Designing an antibody against a TNase-like domain

Our target is a TNase-like domain-containing protein from Microbacteriaceae. The site is mostly loops, mixing acidic and basic side chains with aromatic rings.

The target sequence: MVAVVDGDTIDVATDDGTARVRLIGIDTPEIGRGGEASECYADEARAFLDELLYGQEVELAGDPSQADVDKYGRLLRYVYIDGQSAAELAITAGAGYEYTFDVGYIHRESHQAAERDAIESAVGLWGACG

We start from this antibody Fv: VH: QVQLQQSGAEVKKPGSSVKVSCKASGGSFNDYYISWVRQAPGQGLEWMGGIVPAIRFVNYAQKFQGRVTITADESTSTAYMELSSLRSEDTAVYYCAQSEYDLDRFQYWGKGTLVTVSS VL: SYVLTQPPSASGTPGQRVAISCSGSNSDARLRRVHWYQQLPGAAPKLLIYSNSLRPSGVPDRFSGSNSGTSASLAISRLQSEDEADYYCAAPVGYTESLVFGGGTKVTVL

Structure prediction before any mutation:
Amino acid sequence: MVAVVDGDTIDVATDDGTARVRLIGIDTPEIGRGGEASECYADEARAFLDELLYGQEVELAGDPSQADVDKYGRLLRYVYIDGQSAAELAITAGAGYEYTFDVGYIHRESHQAAERDAIESAVGLWGACG
Amino acid sequence: QVQLQQSGAEVKKPGSSVKVSCKASGGSFNDYYISWVRQAPGQGLEWMGGIVPAIRFVNYAQKFQGRVTITADESTSTAYMELSSLRSEDTAVYYCAQSEYDLDRFQYWGKGTLVTVSS
Amino acid sequence: SYVLTQPPSASGTPGQRVAISCSGSNSDARLRRVHWYQQLPGAAPKLLIYSNSLRPSGVPDRFSGSNSGTSASLAISRLQSEDEADYYCAAPVGYTESLVFGGGTKVTVL
């Protein structure tokens, strides 16, 4: 059971309760709060992930090259639905950016390729945002 | 609208500890990330660490690891920062600042607490 | 350790435009979200620009921000005497490390 928090963050029901997951290798536009403006394509990015994952059963995978949790205590995971990476699907659709801070997450090359293709095709945020 | 009220100025001797409080009002304390940022006289801003009060998850800047302790009390909506083994170079204004969960920007700041370390 | 570099000072006369740069130390990592804080003398910092170019309510439109991916910039148009302050850029750093502040830029209105 999945609830989408924003374009790169979900809550997953597990046997031990709810875990908050930050998707590895993607950064999505941030939704504005308290009347503040959202980044361009933020609502669309959240909607993409919501359409893909809401209420679904997903597989979580860690990356041994990355920490297990981030600075907010969120689990750092890849999220798969029907064998497909949610982050890679979002990047392909122009609903998020490839994210590398330092080198070496396992799927970096496939995320970068997906981003290049999205840019070249001007899809999603690449077509809607200047 | 969030307001952050910090404890008053303190004068401390080298080798002692100081504990500064930061009381939040006007929002949901458990939805926030509370950080501590210090500024020595004439110097820039330096992040020290932060806490997610809802789960008491704490992250410290490497420079302060081992000397700083950050805690929170949900019942009073108050975060605390304790710095031990004080030295004169720890003389600074200590700010608490609040962001919404995972936004990495500080919308609200306390007015600061001056801590002076002198013999 | 990741460093954000700003010029230590900038100056202008009333009515002029002043720009402040903010550069990251790691050219392989994009600057994704740069925030700017204004600190008036004797005051706490105040959020001035967030997410590169967005203004919180109450911040005049003469403050603007931009980000080229490797460098961010804060511009103050129609410079006024009350803009004399210290300005700090800040950016999140990785998953596990927190916010990094630039060294600050003192803006003087001549």

Antibody residues carry HC or LC, for heavy or light chain; all others are the target's. Numbering is sequential along each chain. Every structure and binding effect here is computed rather than measured.

Round 1. We try HC E100R and LC G94L. HC E100 forms a salt bridge with target R33, and the LC G94 backbone hydrogen-bonds to Y99. The variant is a drop, predicted to bind far worse. No reliable pose emerges. Arginine facing R33 may be repelled, and leucine may crowd the glycine's space.

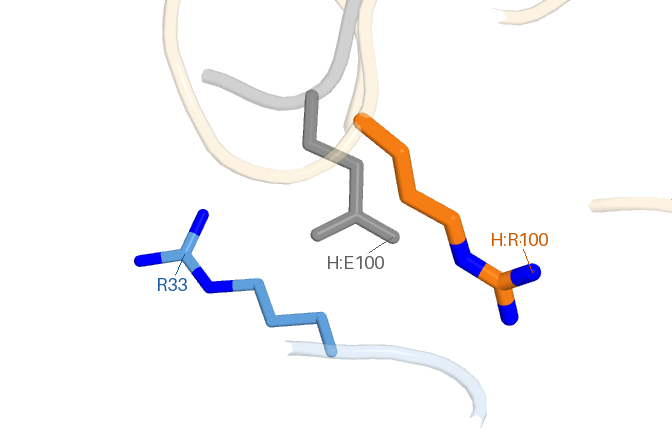
HC E100R near target R33, overlaid on the earlier pose, with the old side chain gray, the new orange and the target blue. The close-ups each come from a single predicted structure, whose polar contacts are dashed; some don't hold up in repeat predictions, and the text doesn't count them.

Round 2. Next come LC R32K and LC R33E. LC R32 rests on Y97, while LC R33 forms salt bridges with D27, E30 and E39. Here is the call: predicted binding is sharply down. The model cannot place the antibody confidently. Putting glutamate into that acidic cluster is the likelier culprit.

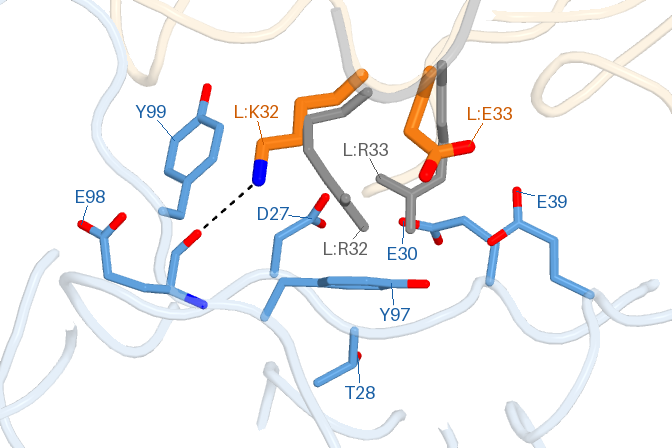
LC R33E and LC R32K with target D27, E30, E39 and Y97.

Round 3. We pair HC F57W with LC L54Q. HC F57 lies against V69, K71, Y72 and G73, and LC L54 against E39. Introducing these mutations is expected to lower binding greatly. The pose is uncertain; tryptophan may be too bulky for that loop, though glutamine could also contribute.

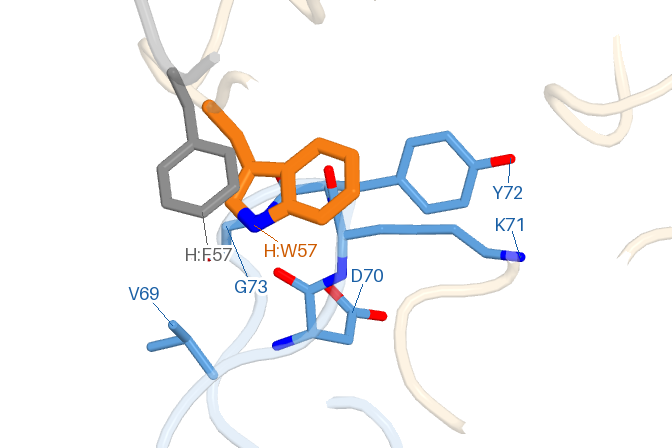
HC F57W beside target V69 to G73, overlaid on the earlier pose.

Round 4. Now we try LC R30F and LC S98R. LC R30 pairs with E115, and LC S98 only grazes K71. When these are modeled, the complex is strongly destabilized. We have no dependable pose, but removing a salt bridge and adding positive charge near K71 could both hurt.

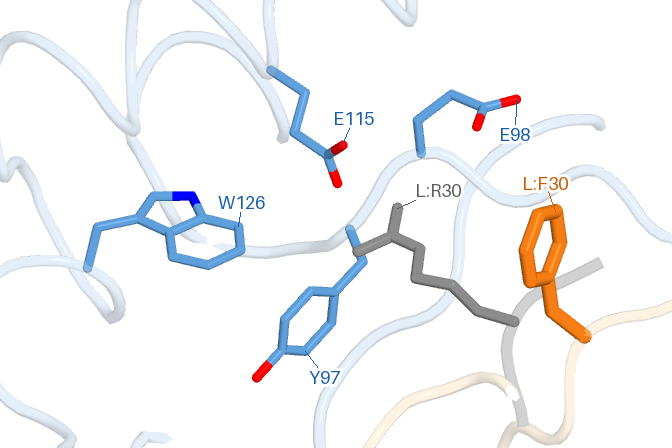
LC R30F near target E98 and E115, overlaid on the earlier pose.

Round 5. HC F57W returns, with HC D102V. HC F57 covers the V69 to G73 loop; HC D102 bridges to R33 and R74, close to acidic D6 and E30. This variant is a drop, with far weaker predicted binding. Again no pose is trustworthy. Valine cannot pair with the arginines, and tryptophan remains suspect.

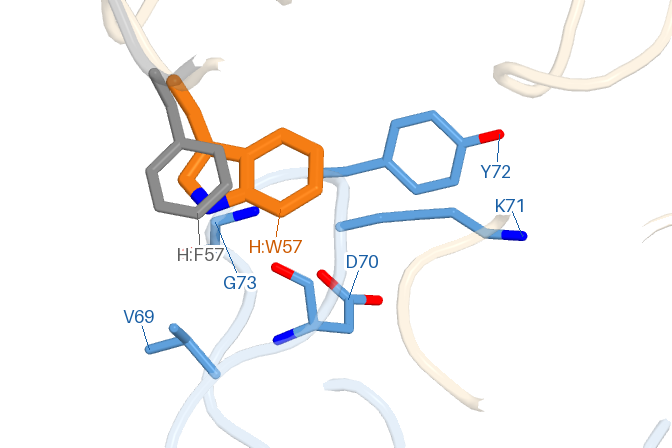
HC F57W beside target V69 to G73, overlaid on the earlier pose.

Round 6. We test LC R33W and LC Y95L. LC R33 engages the acidic cluster. LC Y95 sits against R22, L76 and Y99, hydrogen-bonding to the G25 and K71 backbones. The call: computed binding is far down. No convincing pose results. Losing either the charge or the tyrosine's ring and hydroxyl might explain it.

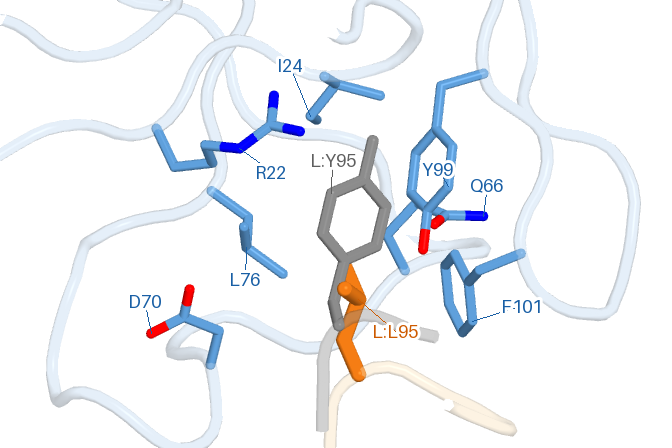
LC Y95L with target R22, L76 and Y99.

Round 7. Consider HC D102E and HC R105H. HC D102 pairs with R33 and R74 but lies near D6 and E30; HC R105 just brushes E36. Introducing them is predicted to raise binding, and this becomes the running best. HC E102 keeps its salt bridges and adds R20, while HC H105 hydrogen-bonds to E36. HC D104 loses its bridge to K71. Glutamate's extra reach plausibly carries the charge away from the acids, though either mutation may drive the gain.

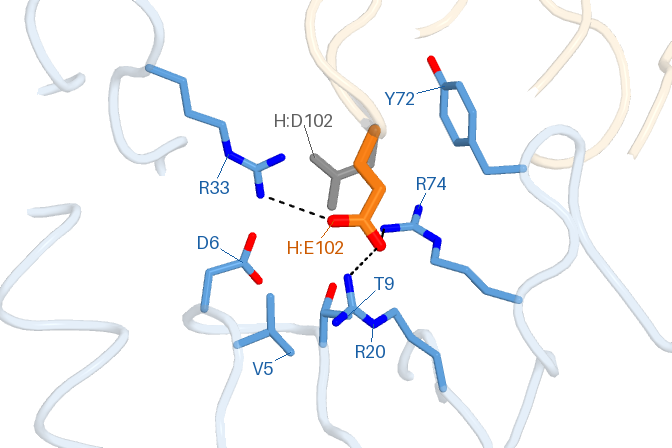
HC D102E with target D6, R20, R33 and R74.

Round 8. On that design we make HC E100D and HC L103R. HC E100 now simply rests on R33; HC L103 touches E30 and R33, with a backbone hydrogen bond to Y72. In the model, the complex is stabilized, and both mutations join the running best. HC R103 bridges to D6 and E30 and hydrogen-bonds to the I31 backbone, while LC R30 picks up E98 and E115. These pairings probably outweigh the like charges: HC R103 near R33, and HC D100 near E36.

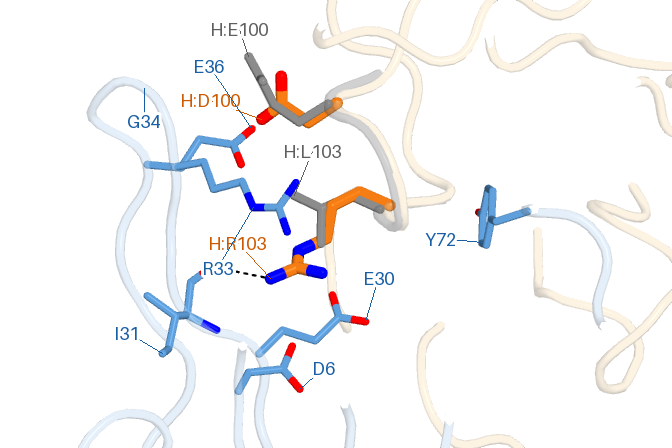
HC L103R and HC E100D with target D6, E30, R33 and E36.

Round 9. We try HC H105T and LC Y50M. HC H105 hydrogen-bonds to E36; LC Y50 leans on E36 and bonds to the A37 backbone. The variant is a drop, predicted to bind much worse. Threonine makes no lasting contact, and methionine keeps only the packing. Losing those hydrogen bonds likely costs more than new ones elsewhere recover.

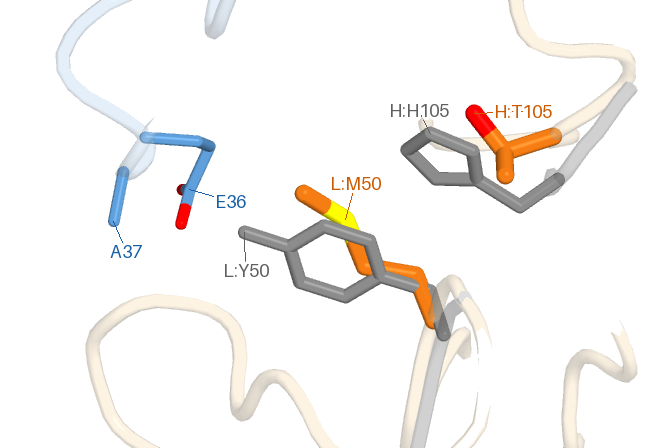
LC Y50M and HC H105T with target E36 and A37.

Round 10. Next are HC F57L and HC D100G. HC F57 spans V69 to G73, and HC D100 touches R33, near E36. Here the call is that predicted binding falls steeply. Leucine reaches only K71 and Y72, and glycine has no steady contact. Reduced packing is a plausible cause, and glycine may also loosen its loop.

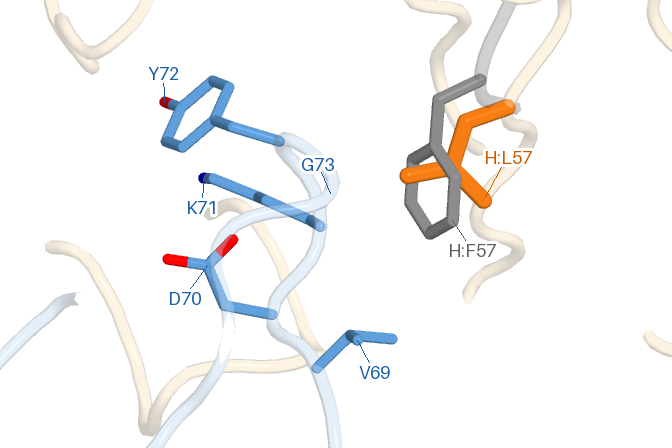
HC F57L with target V69 to G73.

Round 11. We combine HC V52I and LC N26R. HC V52 contacts Y72, while LC N26 skims F101 and D102. Introducing these is expected to lower binding. Isoleucine still meets Y72, and arginine gains a salt bridge to D102. However, HC F57 loses V69, HC D100 loses R33 and LC R30 loses E98, perhaps offsetting that gain.

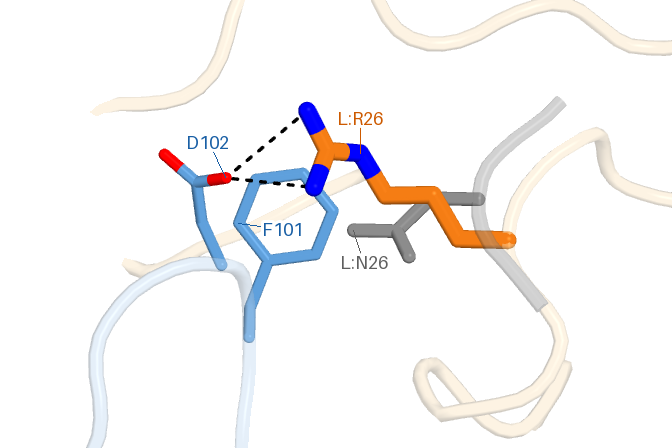
LC N26R with target F101 and D102.

Round 12. HC F57L now comes with LC T96R. HC F57 covers its usual loop, and LC T96 lightly touches A67, V69, D70 and K71. When modeled, the complex is greatly destabilized. Leucine again misses V69 and G73. Arginine bridges to E30 but approaches R74, so repulsion may compound the poorer packing.

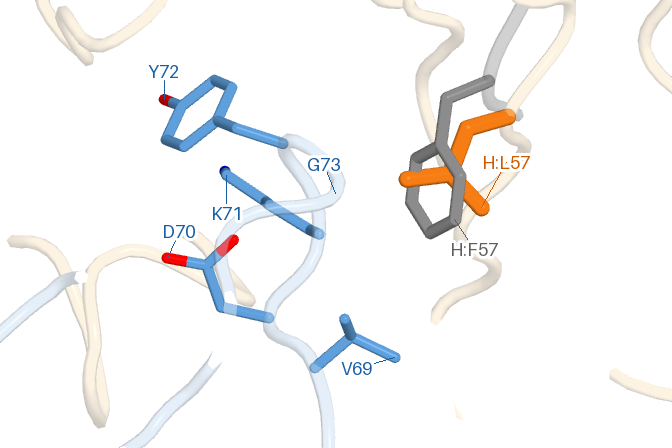
HC F57L with target V69 to G73.

Round 13. We try HC Y33W and HC D104E. HC Y33 rests on Y72, and HC D104 hardly reaches K71 and Y72. This variant is a drop, with weaker predicted binding. Tryptophan keeps the Y72 contact. Glutamate bridges to K71 and hydrogen-bonds to Y72, but comes close to E30. That repulsion may contribute, as may lost LC contacts with E98 and Y99.

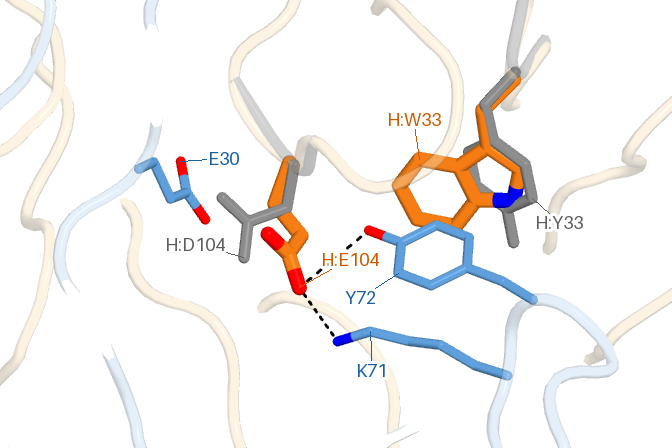
HC D104E and HC Y33W with target E30, K71 and Y72.

Round 14. Now take LC L54F and LC S98P. LC L54 grazes A37, S38 and E39, and LC S98 lies against K71. The call: predicted binding is up, giving a new running best. Phenylalanine settles onto A37 and E39, while proline has no persistent contact. The broader ring and a stiffer loop could each help, even though LC S51 loses its hydrogen bond to E39.

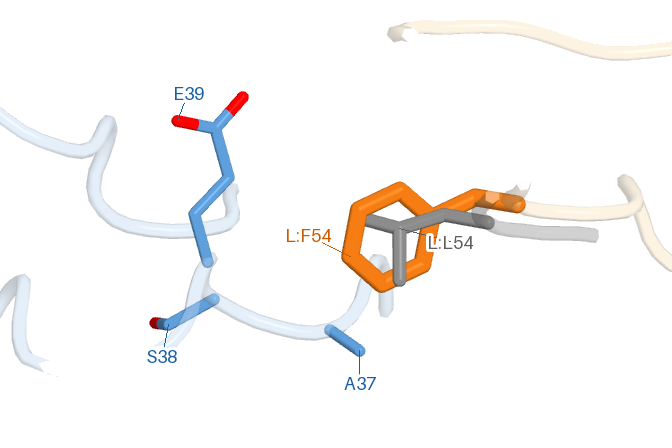
LC L54F with target A37, S38 and E39.

Round 15. We test HC F57D and LC G94S. HC F57 lies along V69 to G73; LC G94 faintly contacts K71, Y99 and F101. Introducing them is predicted to lower binding severely. Aspartate offers only a hydrogen bond to the G73 backbone. Serine touches F101, but LC Y2 and LC V93 lose it. Lost hydrophobic packing in both places is the likely cost.

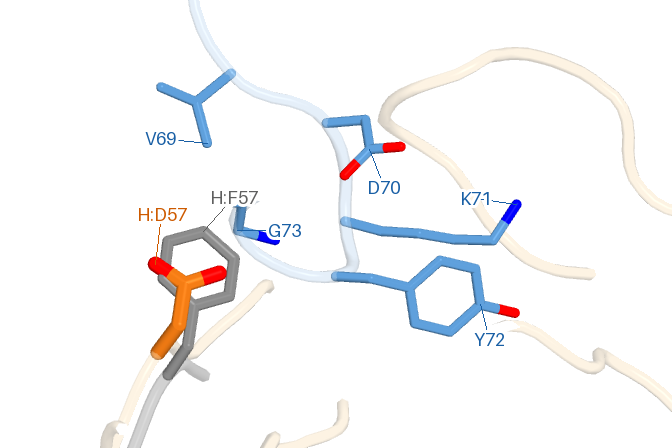
HC F57D with target V69 to G73.

Round 16. HC H105T is paired with LC F54D. HC H105 bonds to E36, and LC F54 covers A37 and E39. In the model, the complex is heavily destabilized. Neither replacement holds a contact, and LC salt bridges to D27 and E115 disappear. Aspartate probably suits this acidic edge poorly, and threonine again misses E36.

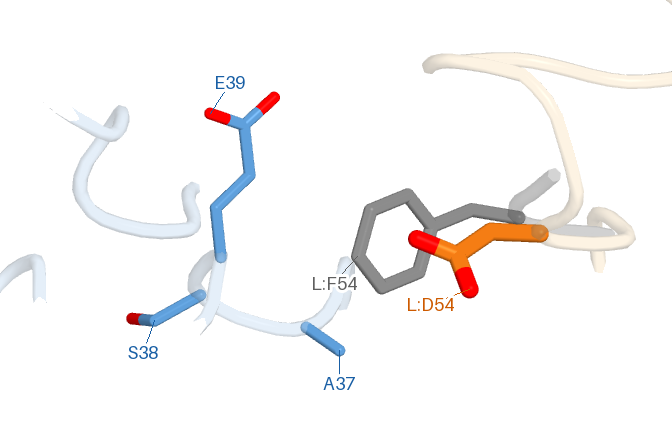
LC F54D with target A37, S38 and E39.

Round 17. We try LC R32K and LC G94I. LC R32 bridges to D27 and lies on Y97 and Y99; LC G94 barely meets K71, Y99 and F101. The variant is a drop, predicted to bind worse. Lysine keeps only Y99, perhaps for lack of arginine's flat, charged head. Isoleucine touches D102, and the packing around F101 rearranges, which may also hurt.

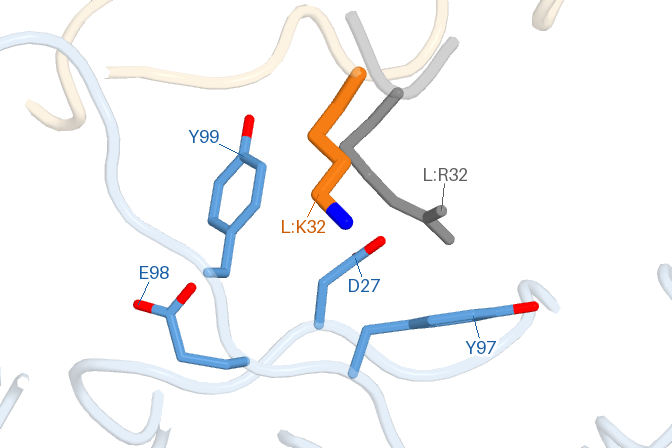
LC R32K with target D27, Y97 and Y99.

The overall best comes from round 14 and carries HC E100D, HC D102E, HC L103R, HC R105H, LC L54F and LC S98P. It has a confidently modeled interface and is predicted to bind far better than the start.

Its sequence: VH: QVQLQQSGAEVKKPGSSVKVSCKASGGSFNDYYISWVRQAPGQGLEWMGGIVPAIRFVNYAQKFQGRVTITADESTSTAYMELSSLRSEDTAVYYCAQSDYERDHFQYWGKGTLVTVSS VL: SYVLTQPPSASGTPGQRVAISCSGSNSDARLRRVHWYQQLPGAAPKLLIYSNSFRPSGVPDRFSGSNSGTSASLAISRLQSEDEADYYCAAPVGYTEPLVFGGGTKVTVL

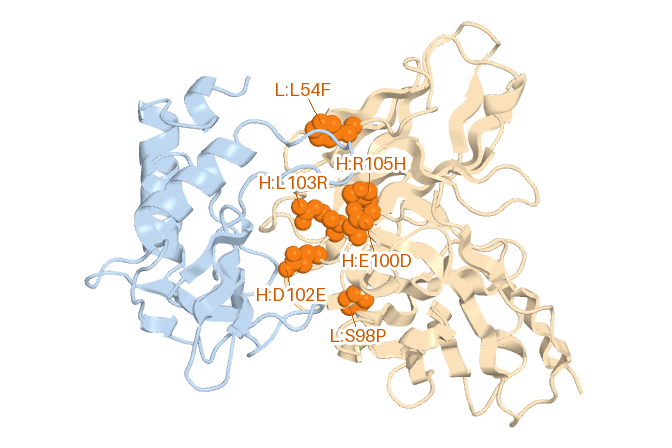
The final complex, target pale blue and antibody pale orange, with changed side chains as orange spheres.

So what does this target want? Mutations came in pairs, so each assignment is an inference. The predictions favor matched charges: glutamate at HC 102 for R20, R33 and R74, and arginines at HC 103, LC 30, LC 32 and LC 33 for the acids D27, E30, E39 and E115. Histidine at HC 105 supplies a hydrogen bond to E36.

They also favor well-fitted rings: phenylalanine at HC 57 on the V69 to G73 loop, phenylalanine at LC 54 over A37 and E39, and tyrosines at HC 33, LC 50 and LC 95.

They argue against acids facing the acidic cluster, arginine facing R74, and replacing HC F57 or LC G94, where every tested substitution accompanied a predicted loss. A new salt bridge appears worthwhile only when nearby charges and existing packing can accommodate it.